# Tuning a nanobody against an antibiotic biosynthesis monooxygenase

The target was an antibiotic biosynthesis monooxygenase from Candidatus Aeolococcus gillhamiae. Its site combined a helical surface bearing charged side chains, a hydrophobic loop and neighbouring strands.

Target sequence: MAVAFLFEAEGADGSQYDEVMRGIGRAELDSDTPEGIISHIAGPTATGWRVVDVWESEEQAGRFYGSESFQKAASILPAMQQHSWQLHRLETYKAVRATGA

Starting nanobody: QVQLVETGGGLVQPGGSLRLSCAASGFTFSSLNIGWARQVPGKGLEWVSYIFKDGEIRYQDSVKGRFTISRDNAKSTVYLQMNSLKPEDTAVYYCATLYVGEEDPLLRFSWGQGTQVTVSS

Here is the predicted structure of the unmutated complex.
């Protein structure tokens, strides 16, 4: 069952996000894509940074988030709140890059 | 669930030193990556230093060479030795850990109530 994860990091910014992505080998789109990830959306909020990941399974998500490379790379983030939920329906229509990515 | 308690803050003059302590409980300490973040007045929360369970250490560039992080697994404690303190180091310092629980894939972020460090003449 596909699962979504929402992360919010209070006080984080785009440069910290870019450093995290570089630390796990994902500085460029489509590079070093974790097994089972379907979608990754990231951007600023009024007070920090927000990411939504969609995975093929909770097990694959757990393997990635529990990995040493992710844990070390993400440690520079100041604080992180997490929510997850099972997806009843997932549809994707077209791939786009965010302006300024 | 991890519980973290910071101590060792205070008022110090520029060029002075302080040693912060972070006592951890509620998890196997040797399995935790633990570090320090600080809340600088008028700015957001920023990371300072981390010590990982494998012994790797990282420092933010602005504190490198002045601050030293260490851990004592027998005491379940992480230390931050802060030397050559500057007024811009004034902040509330938080001990923090990012980990995944045993029973689910959820990331958890824990931090304590913080300890105030004030560097002022």
């Amino acid at each position: 069952m596909a699962v979504a994860f929402l992360f919010e990091a209070e006080g984080a910014d785009g440069s910290q996000y870019d450093e995290v992505m570089r630390g796990i080998g994902r500085a460029e789109l489509d590079s070093d894509t974790p097994e089972g990830i379907i979608s990754h959306i990231a951007g600023p909020t009024a007070t920090g940074w927000r990411v939504v990941d969609v995975w093929e399974s909770e097990e694959q998500a757990g393997r990635f988030y529990g990995s040493e490379s992710f844990q070390k790379a993400a440690s520079i983030l100041p604080a992180m709140q997490q929510h997850s939920w099972q997806l009843h329906r997932l549809e994707t229509y077209k791939a786009v890059r965010a302006t300024g990515a | 669930q991890v519980q973290l308690v910071e101590t060792g803050g205070g008022l110090v003059q520029p060029g002075g030193s302080l040693r912060l302590s972070c006592a951890a409980s509620g998890f196997t300490f040797s399995s935790l990556n633990i570090g320090w973040a600080r809340q600088v007045p008028g700015k957001g929360l920023e990371w300072v230093s981390y010590i990982f369970k494998d012994g790797e250490i990282r420092y933010q560039d602005s504190v490198k060479g002045r601050f030293t992080i260490s851990r004592d697994n027998a005491k379940s404690t992480v230390y931050l030795q802060m030397n050559s303190l500057k007024p811009e180091d004034t902040a509330v310092y938080y001990c923090a850990t990012l980990y995944v629980g045993e029973e689910d894939p959820l990331l958890r972020f824990s931090w304590g109530q913080g300890t105030q460090v004030t560097v002022s003449s």

Every structure and effect on binding here was computed by modelling the interface, and none was measured. Numbering runs sequentially along each chain, without an antibody scheme.

Initially, the binder's CDR2 gathered around target Lys72 and Ser75, its framework met Ile76 and Pro78, and its CDR3 stretched from Glu58 past Phe7 to Ala79. Each mutant was built from and compared with the reference, the best design so far.

## 1. Positions 56 and 105

With aspartate in place of Glu56 and tyrosine in place of Pro105, the mutant was predicted to bind no differently. The shorter acid kept the CDR2 salt bridge to target Lys72, while CDR3 position 105 exchanged target Glu58 for Glu59. Neither mutation was retained.

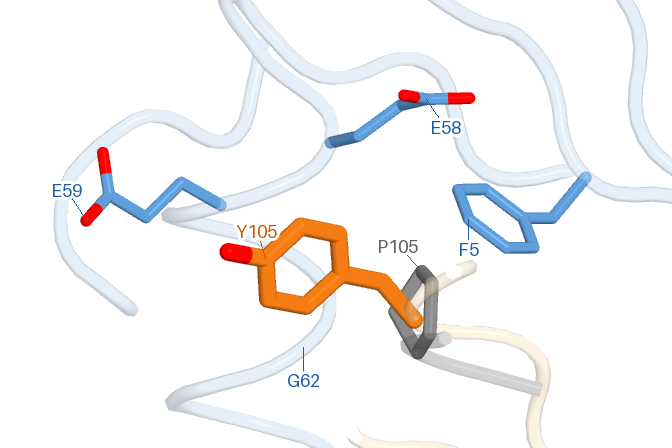
Tyrosine in place of Pro105 near target Glu58, Glu59 and Gly62, with the old side chain gray, the new orange and target residues blue. In every panel, a dashed line is a polar contact in that particular model; the discussion ignores those that don't recur across predictions.

## 2. Position 58

Lysine in place of Arg58 behaved in the model as the reference's equal. Both basic CDR2 side chains hydrogen-bonded to the backbone of target Lys72, suggesting that either donor served. The reference stayed.

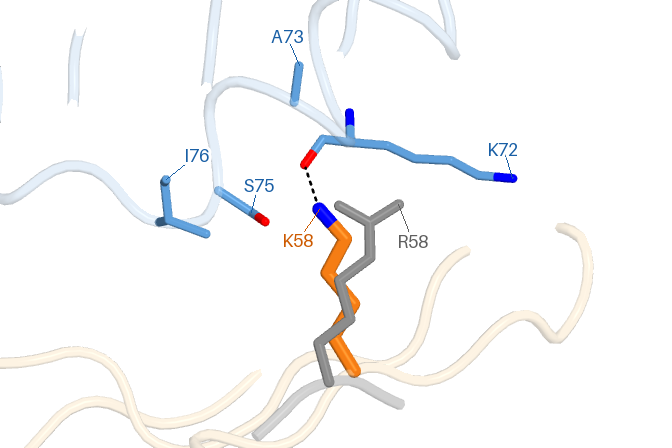
Lysine in place of Arg58, with target Lys72, Ser75 and Ile76.

## 3. Positions 52 and 109

With leucine in place of Phe52 and tyrosine in place of Phe109, the binder was expected to bind far less avidly. The original rings had rested against target Lys72 and Ser75, and Pro78 and Ala79, respectively. The discarded mutant had no reliable placement, and neither mutation could be singled out.

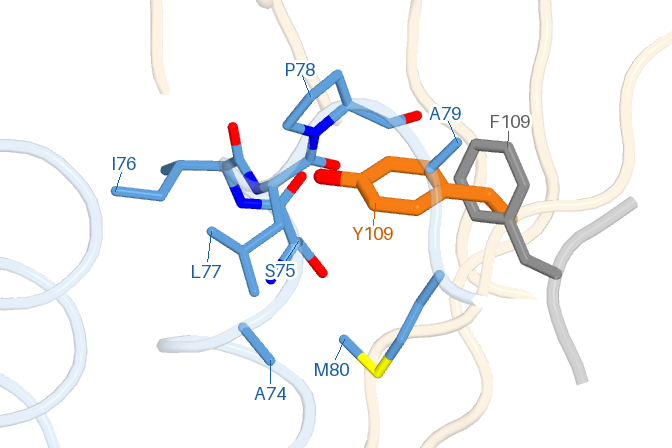
Tyrosine in place of Phe109, overlaid on the earlier pose beside target Pro78, Ala79 and Met80.

## 4. Positions 58 and 105

Lysine in place of Arg58 with tyrosine in place of Pro105 strengthened predicted binding. Lys58 kept its hydrogen bond and also leaned against target Lys72. The broad tyrosine ring covered target Glu58, Glu59 and Gly62, where proline had reached only Glu58, and binder Asn33 gained a hydrogen bond to Gln71. Neither mutation had helped earlier, so the gain may have needed both. This became the reference.

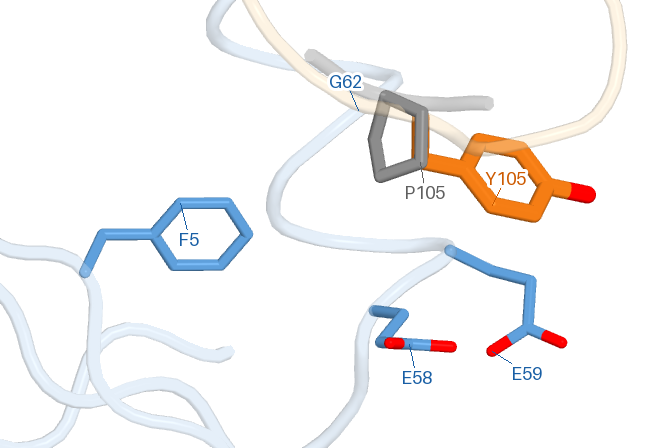
Tyrosine in place of Pro105, with target Glu58, Glu59 and Gly62.

## 5. Positions 52 and 106

Isoleucine in place of both Phe52 and Leu106 gave a severely compromised binder in the model, and was dropped. No dependable pose emerged. Leu106 had only grazed target Phe5, Gln82 and Ser84, making the lost ring against Lys72 and Ser75 the likelier, though unproven, cause.

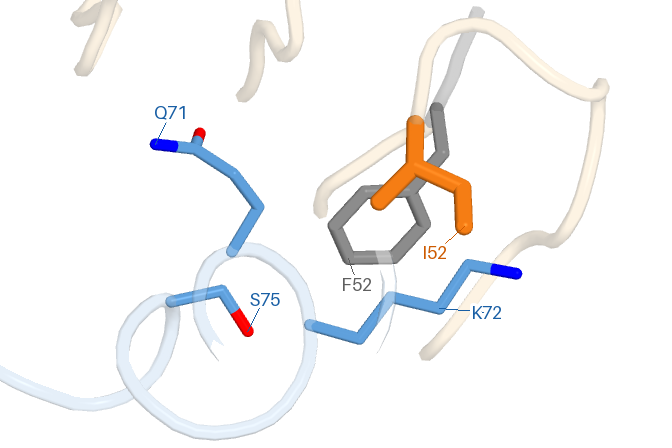
Isoleucine in place of Phe52, overlaid on the earlier pose near target Gln71, Lys72 and Ser75.

## 6. Position 107

With glutamate in place of Leu107, the binder was predicted to bind far less avidly. This CDR3 leucine had nestled among target Phe7, Tyr65 and Phe70. Burying a charge among aromatic rings is costly, which probably explained why the mutant found no convincing pose. Leucine stayed.

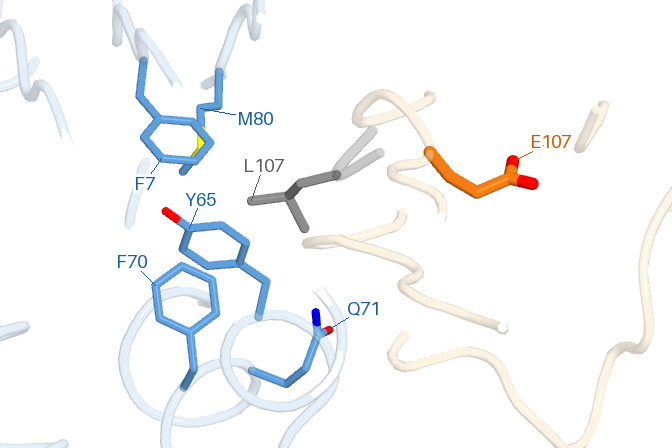
Glutamate in place of Leu107, overlaid on the earlier pose among target Phe7, Tyr65 and Phe70.

## 7. Position 98

All told, arginine in place of Leu98 bound more strongly in the model. The CDR3 leucine had merely brushed target Phe70, Gln71 and Ala74. Arginine lay along Gln71 and Ala74 and hydrogen-bonded to the backbones of Ala74 and Leu77, plausibly satisfying carbonyls exposed at the helix end. Binder Lys58 also gained a hydrogen bond to Ser75. This mutant became the reference.

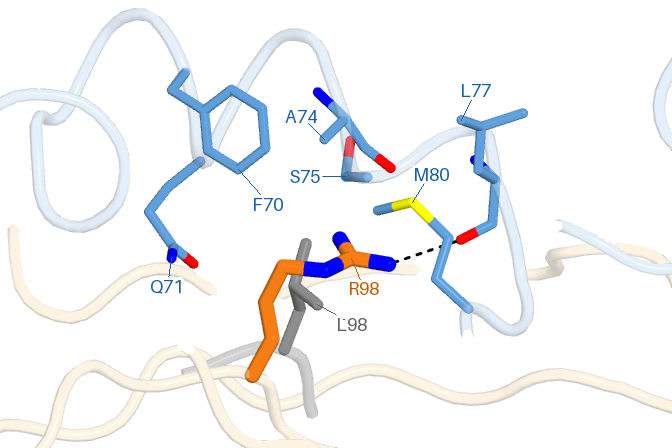
Arginine in place of Leu98, with target Gln71, Ala74 and Leu77.

## 8. Positions 104 and 107

Leucine in place of Asp104 with phenylalanine in place of Leu107 sharply weakened predicted binding. Asp104 had hardly met target Glu58, whereas Leu107 had occupied the aromatic pocket and bonded through its backbone to Gln82. A ring may have been too bulky there, but the paired mutations and uncertain pose left that unresolved. Both were dropped.

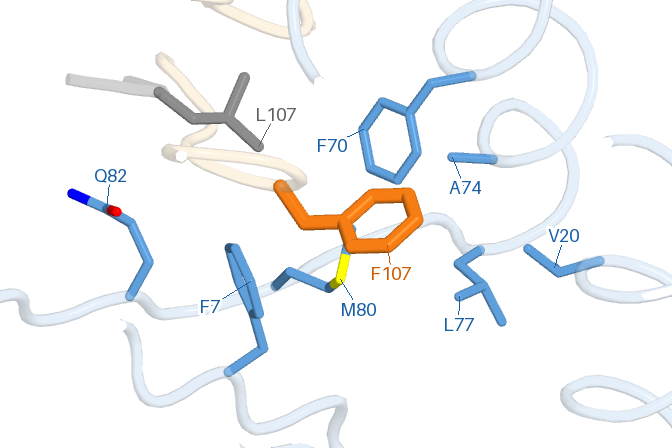
Phenylalanine in place of Leu107, overlaid on the earlier pose near target Phe7, Phe70 and Gln82.

## 9. Position 99

With histidine in place of Tyr99, the binder was expected to bind less avidly. Both CDR3 residues only skimmed target Gln71, so the contacts did not explain the loss. Tyrosine stayed.

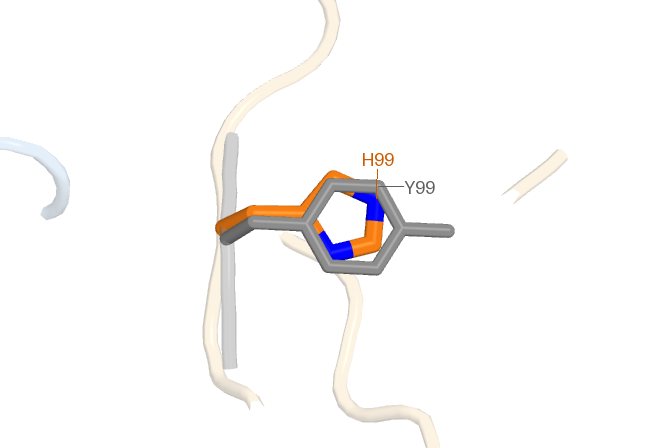
Histidine in place of Tyr99, with no target residue close enough to be drawn.

## 10. Position 56

Aspartate in place of Glu56, now alone, left predicted binding about the same. The salt bridge to target Lys72 survived, suggesting that either length of acid could reach it. The reference stood.

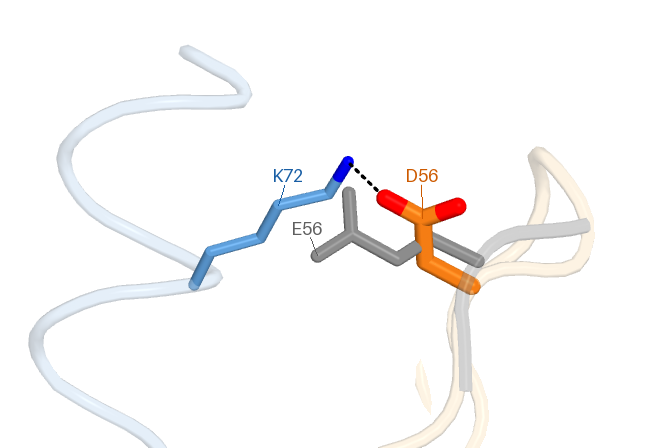
Aspartate in place of Glu56, beside target Lys72.

## 11. Position 106

Glutamine in place of Leu106 behaved as a binder computationally equivalent to the reference. It traded hydrophobic contact with target Phe5 for hydrogen bonds to Glu58, Gln82 and Ser84. The cost of stripping water from those polar groups may have offset the new bonds. It was not adopted here.

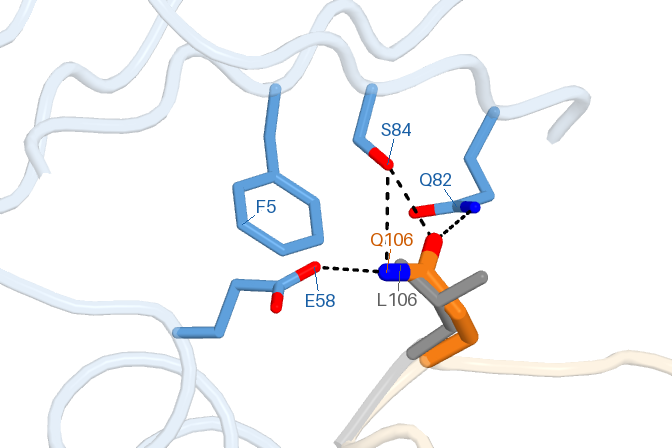
Glutamine in place of Leu106, with target Phe5, Glu58, Gln82 and Ser84.

## 12. Positions 52 and 107

With tyrosine in place of Phe52 and serine in place of Leu107, the binder was predicted to bind far less avidly. The discarded mutant could not be placed reliably. Small, polar serine probably left the pocket at target Phe7, Tyr65 and Phe70 unfilled, although the added hydroxyl near Lys72 may also have mattered.

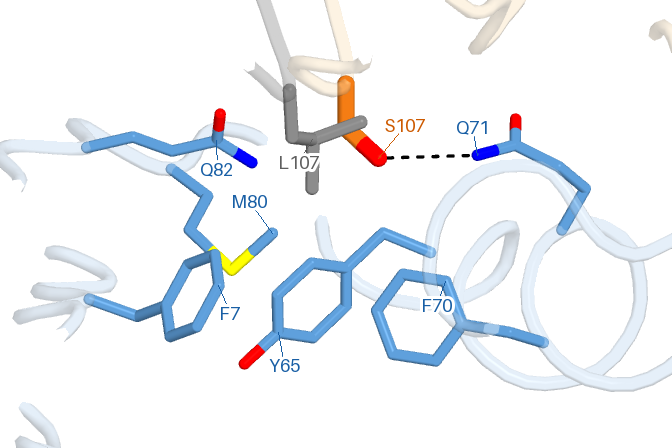
Serine in place of Leu107, with target Phe7, Tyr65 and Phe70.

## 13. Positions 56 and 106

Together, aspartate in place of Glu56 and glutamine in place of Leu106 strengthened predicted binding. Asp56 kept the bridge to target Lys72, and Gln106 left Phe5 to hydrogen-bond with Glu58 and Ser84. Binder Arg98 shifted from target Ala74 to Met80, and framework Ala37 reached Pro78. Each mutation had been neutral alone, so the pair may have subtly reseated the binder. It became the reference.

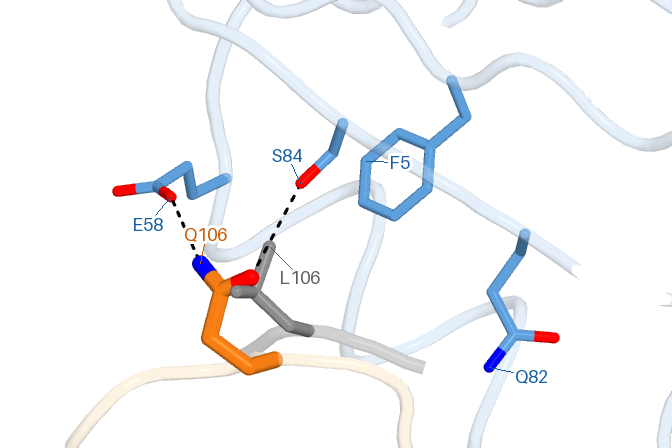
Glutamine in place of Leu106, near target Phe5, Glu58 and Ser84.

## 14. Position 52

Asparagine in place of Phe52 gave a badly compromised binder in the model, with no trustworthy pose. This lone mutation implicated the CDR2 ring directly: its flat face probably supported target Ser75 and the hydrocarbon stem of Lys72 as a small amide could not. Phenylalanine stayed.

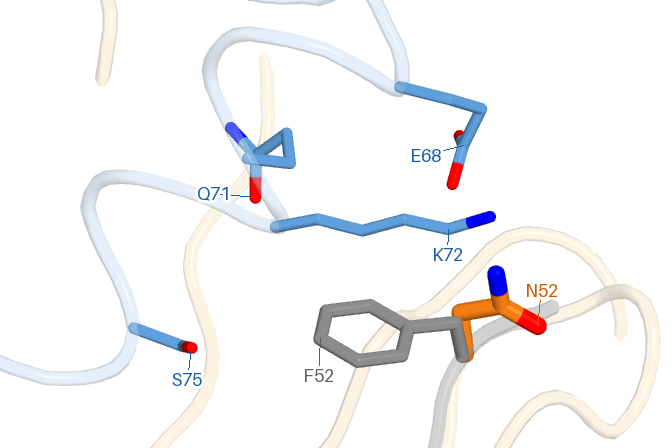
Asparagine in place of Phe52, overlaid on the earlier pose near target Lys72 and Ser75.

## 15. Positions 52 and 109

With leucine in place of Phe52 and valine in place of Phe109, the binder was expected to bind far less avidly. The rings against target Lys72, Ser75 and Pro78 were gone, and no settled pose appeared. Hydrophobicity alone seemed insufficient at one or both positions. Both mutations were dropped.

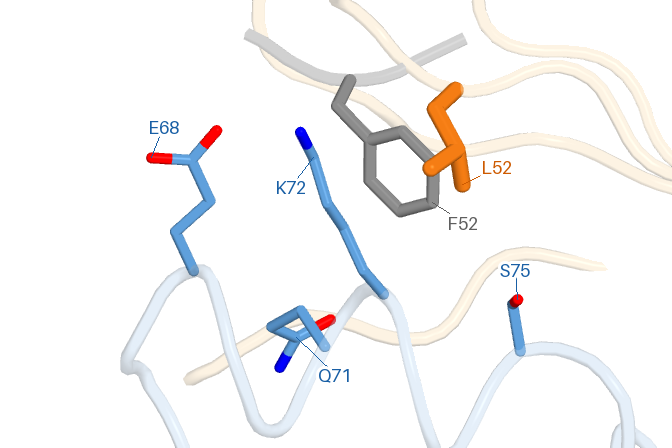
Leucine in place of Phe52, with target Gln71, Lys72 and Ser75.

## 16. Positions 33 and 109

All told, arginine in place of Asn33 with histidine in place of Phe109 bound more weakly in the model. CDR1 position 33 still touched target Gln71 but lost its hydrogen bond. His109 abandoned Pro78 to bond with the backbone of target Met80, which binder Arg98 released. Either exchange could have been responsible, and neither was kept.

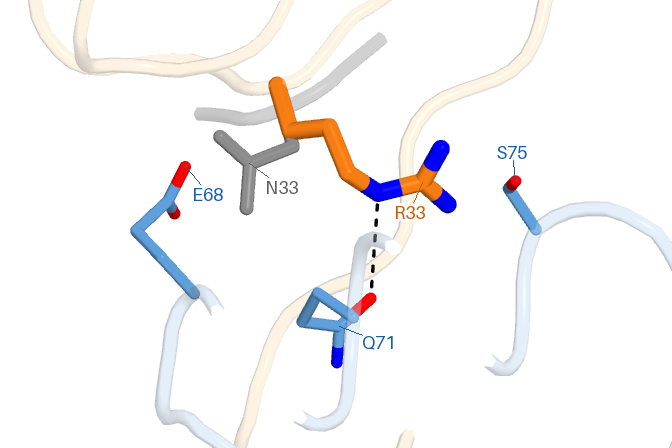
Arginine in place of Asn33, with target Glu68, Gln71 and Ser75.

## 17. Positions 50 and 104

Lysine in place of Tyr50 with serine in place of Asp104 greatly weakened predicted binding. Lys50 still met target Ser75, while position 104 lost its faint contact with Glu58. Framework Ala37 and Leu45 parted from target Pro78, and Arg98 lost its bond to Met80, suggesting a wider disturbance attributable to neither mutation alone. The reference stood.

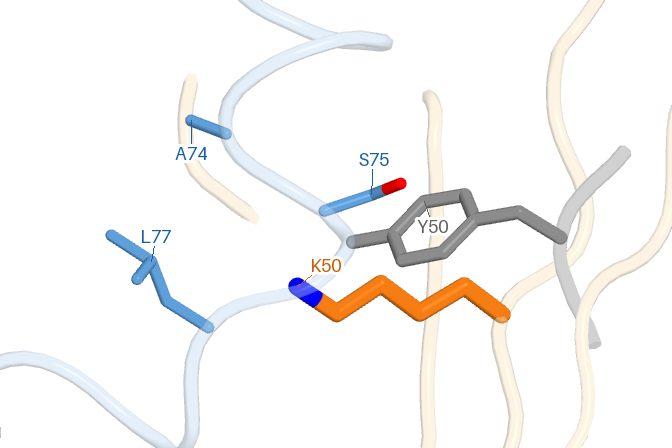
Lysine in place of Tyr50, with target Ala74, Ser75 and Leu77.

## The best design and what the target wants

Mutant 13 was the best overall, carrying Asp56, Lys58, Arg98, Tyr105 and Gln106. It was predicted to bind far better than the starting nanobody, with moderate confidence in its interface.

Final sequence: QVQLVETGGGLVQPGGSLRLSCAASGFTFSSLNIGWARQVPGKGLEWVSYIFKDGDIKYQDSVKGRFTISRDNAKSTVYLQMNSLKPEDTAVYYCATRYVGEEDYQLRFSWGQGTQVTVSS

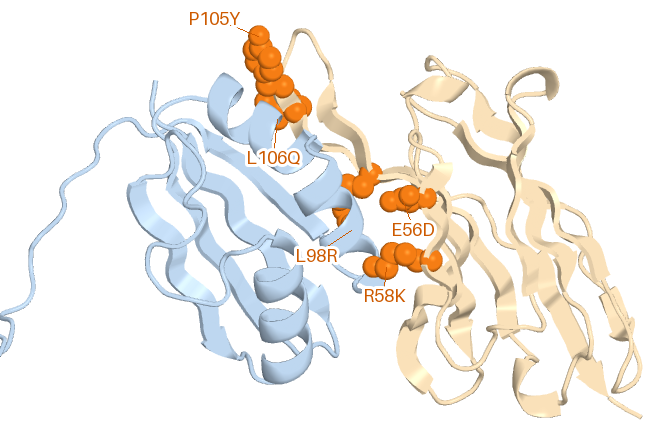
The final complex, with the target pale blue, the binder pale orange and side chains differing from the start as orange spheres.

The predictions favored keeping binder Phe52 against target Lys72 and Ser75, and Leu107 in the aromatic pocket around Phe7 and Tyr65. Every mutant altering either fared far worse, though only asparagine at 52 and glutamate at 107 were tested alone. Binder Phe109 and the hydrophobic framework covered target Pro78.

Around that core, the predictions favored an acid at binder position 56 for target Lys72, and arginine at 98 to reach the backbone at the helix end and loop. Lys58 with Tyr105, and Asp56 with Gln106, helped as pairs, so neutral mutations were worth combining. The models argued against a small polar residue at 52, charge at 107 and histidine at 99, and, less conclusively, against replacing Asn33, Tyr50, Asp104 or Phe109.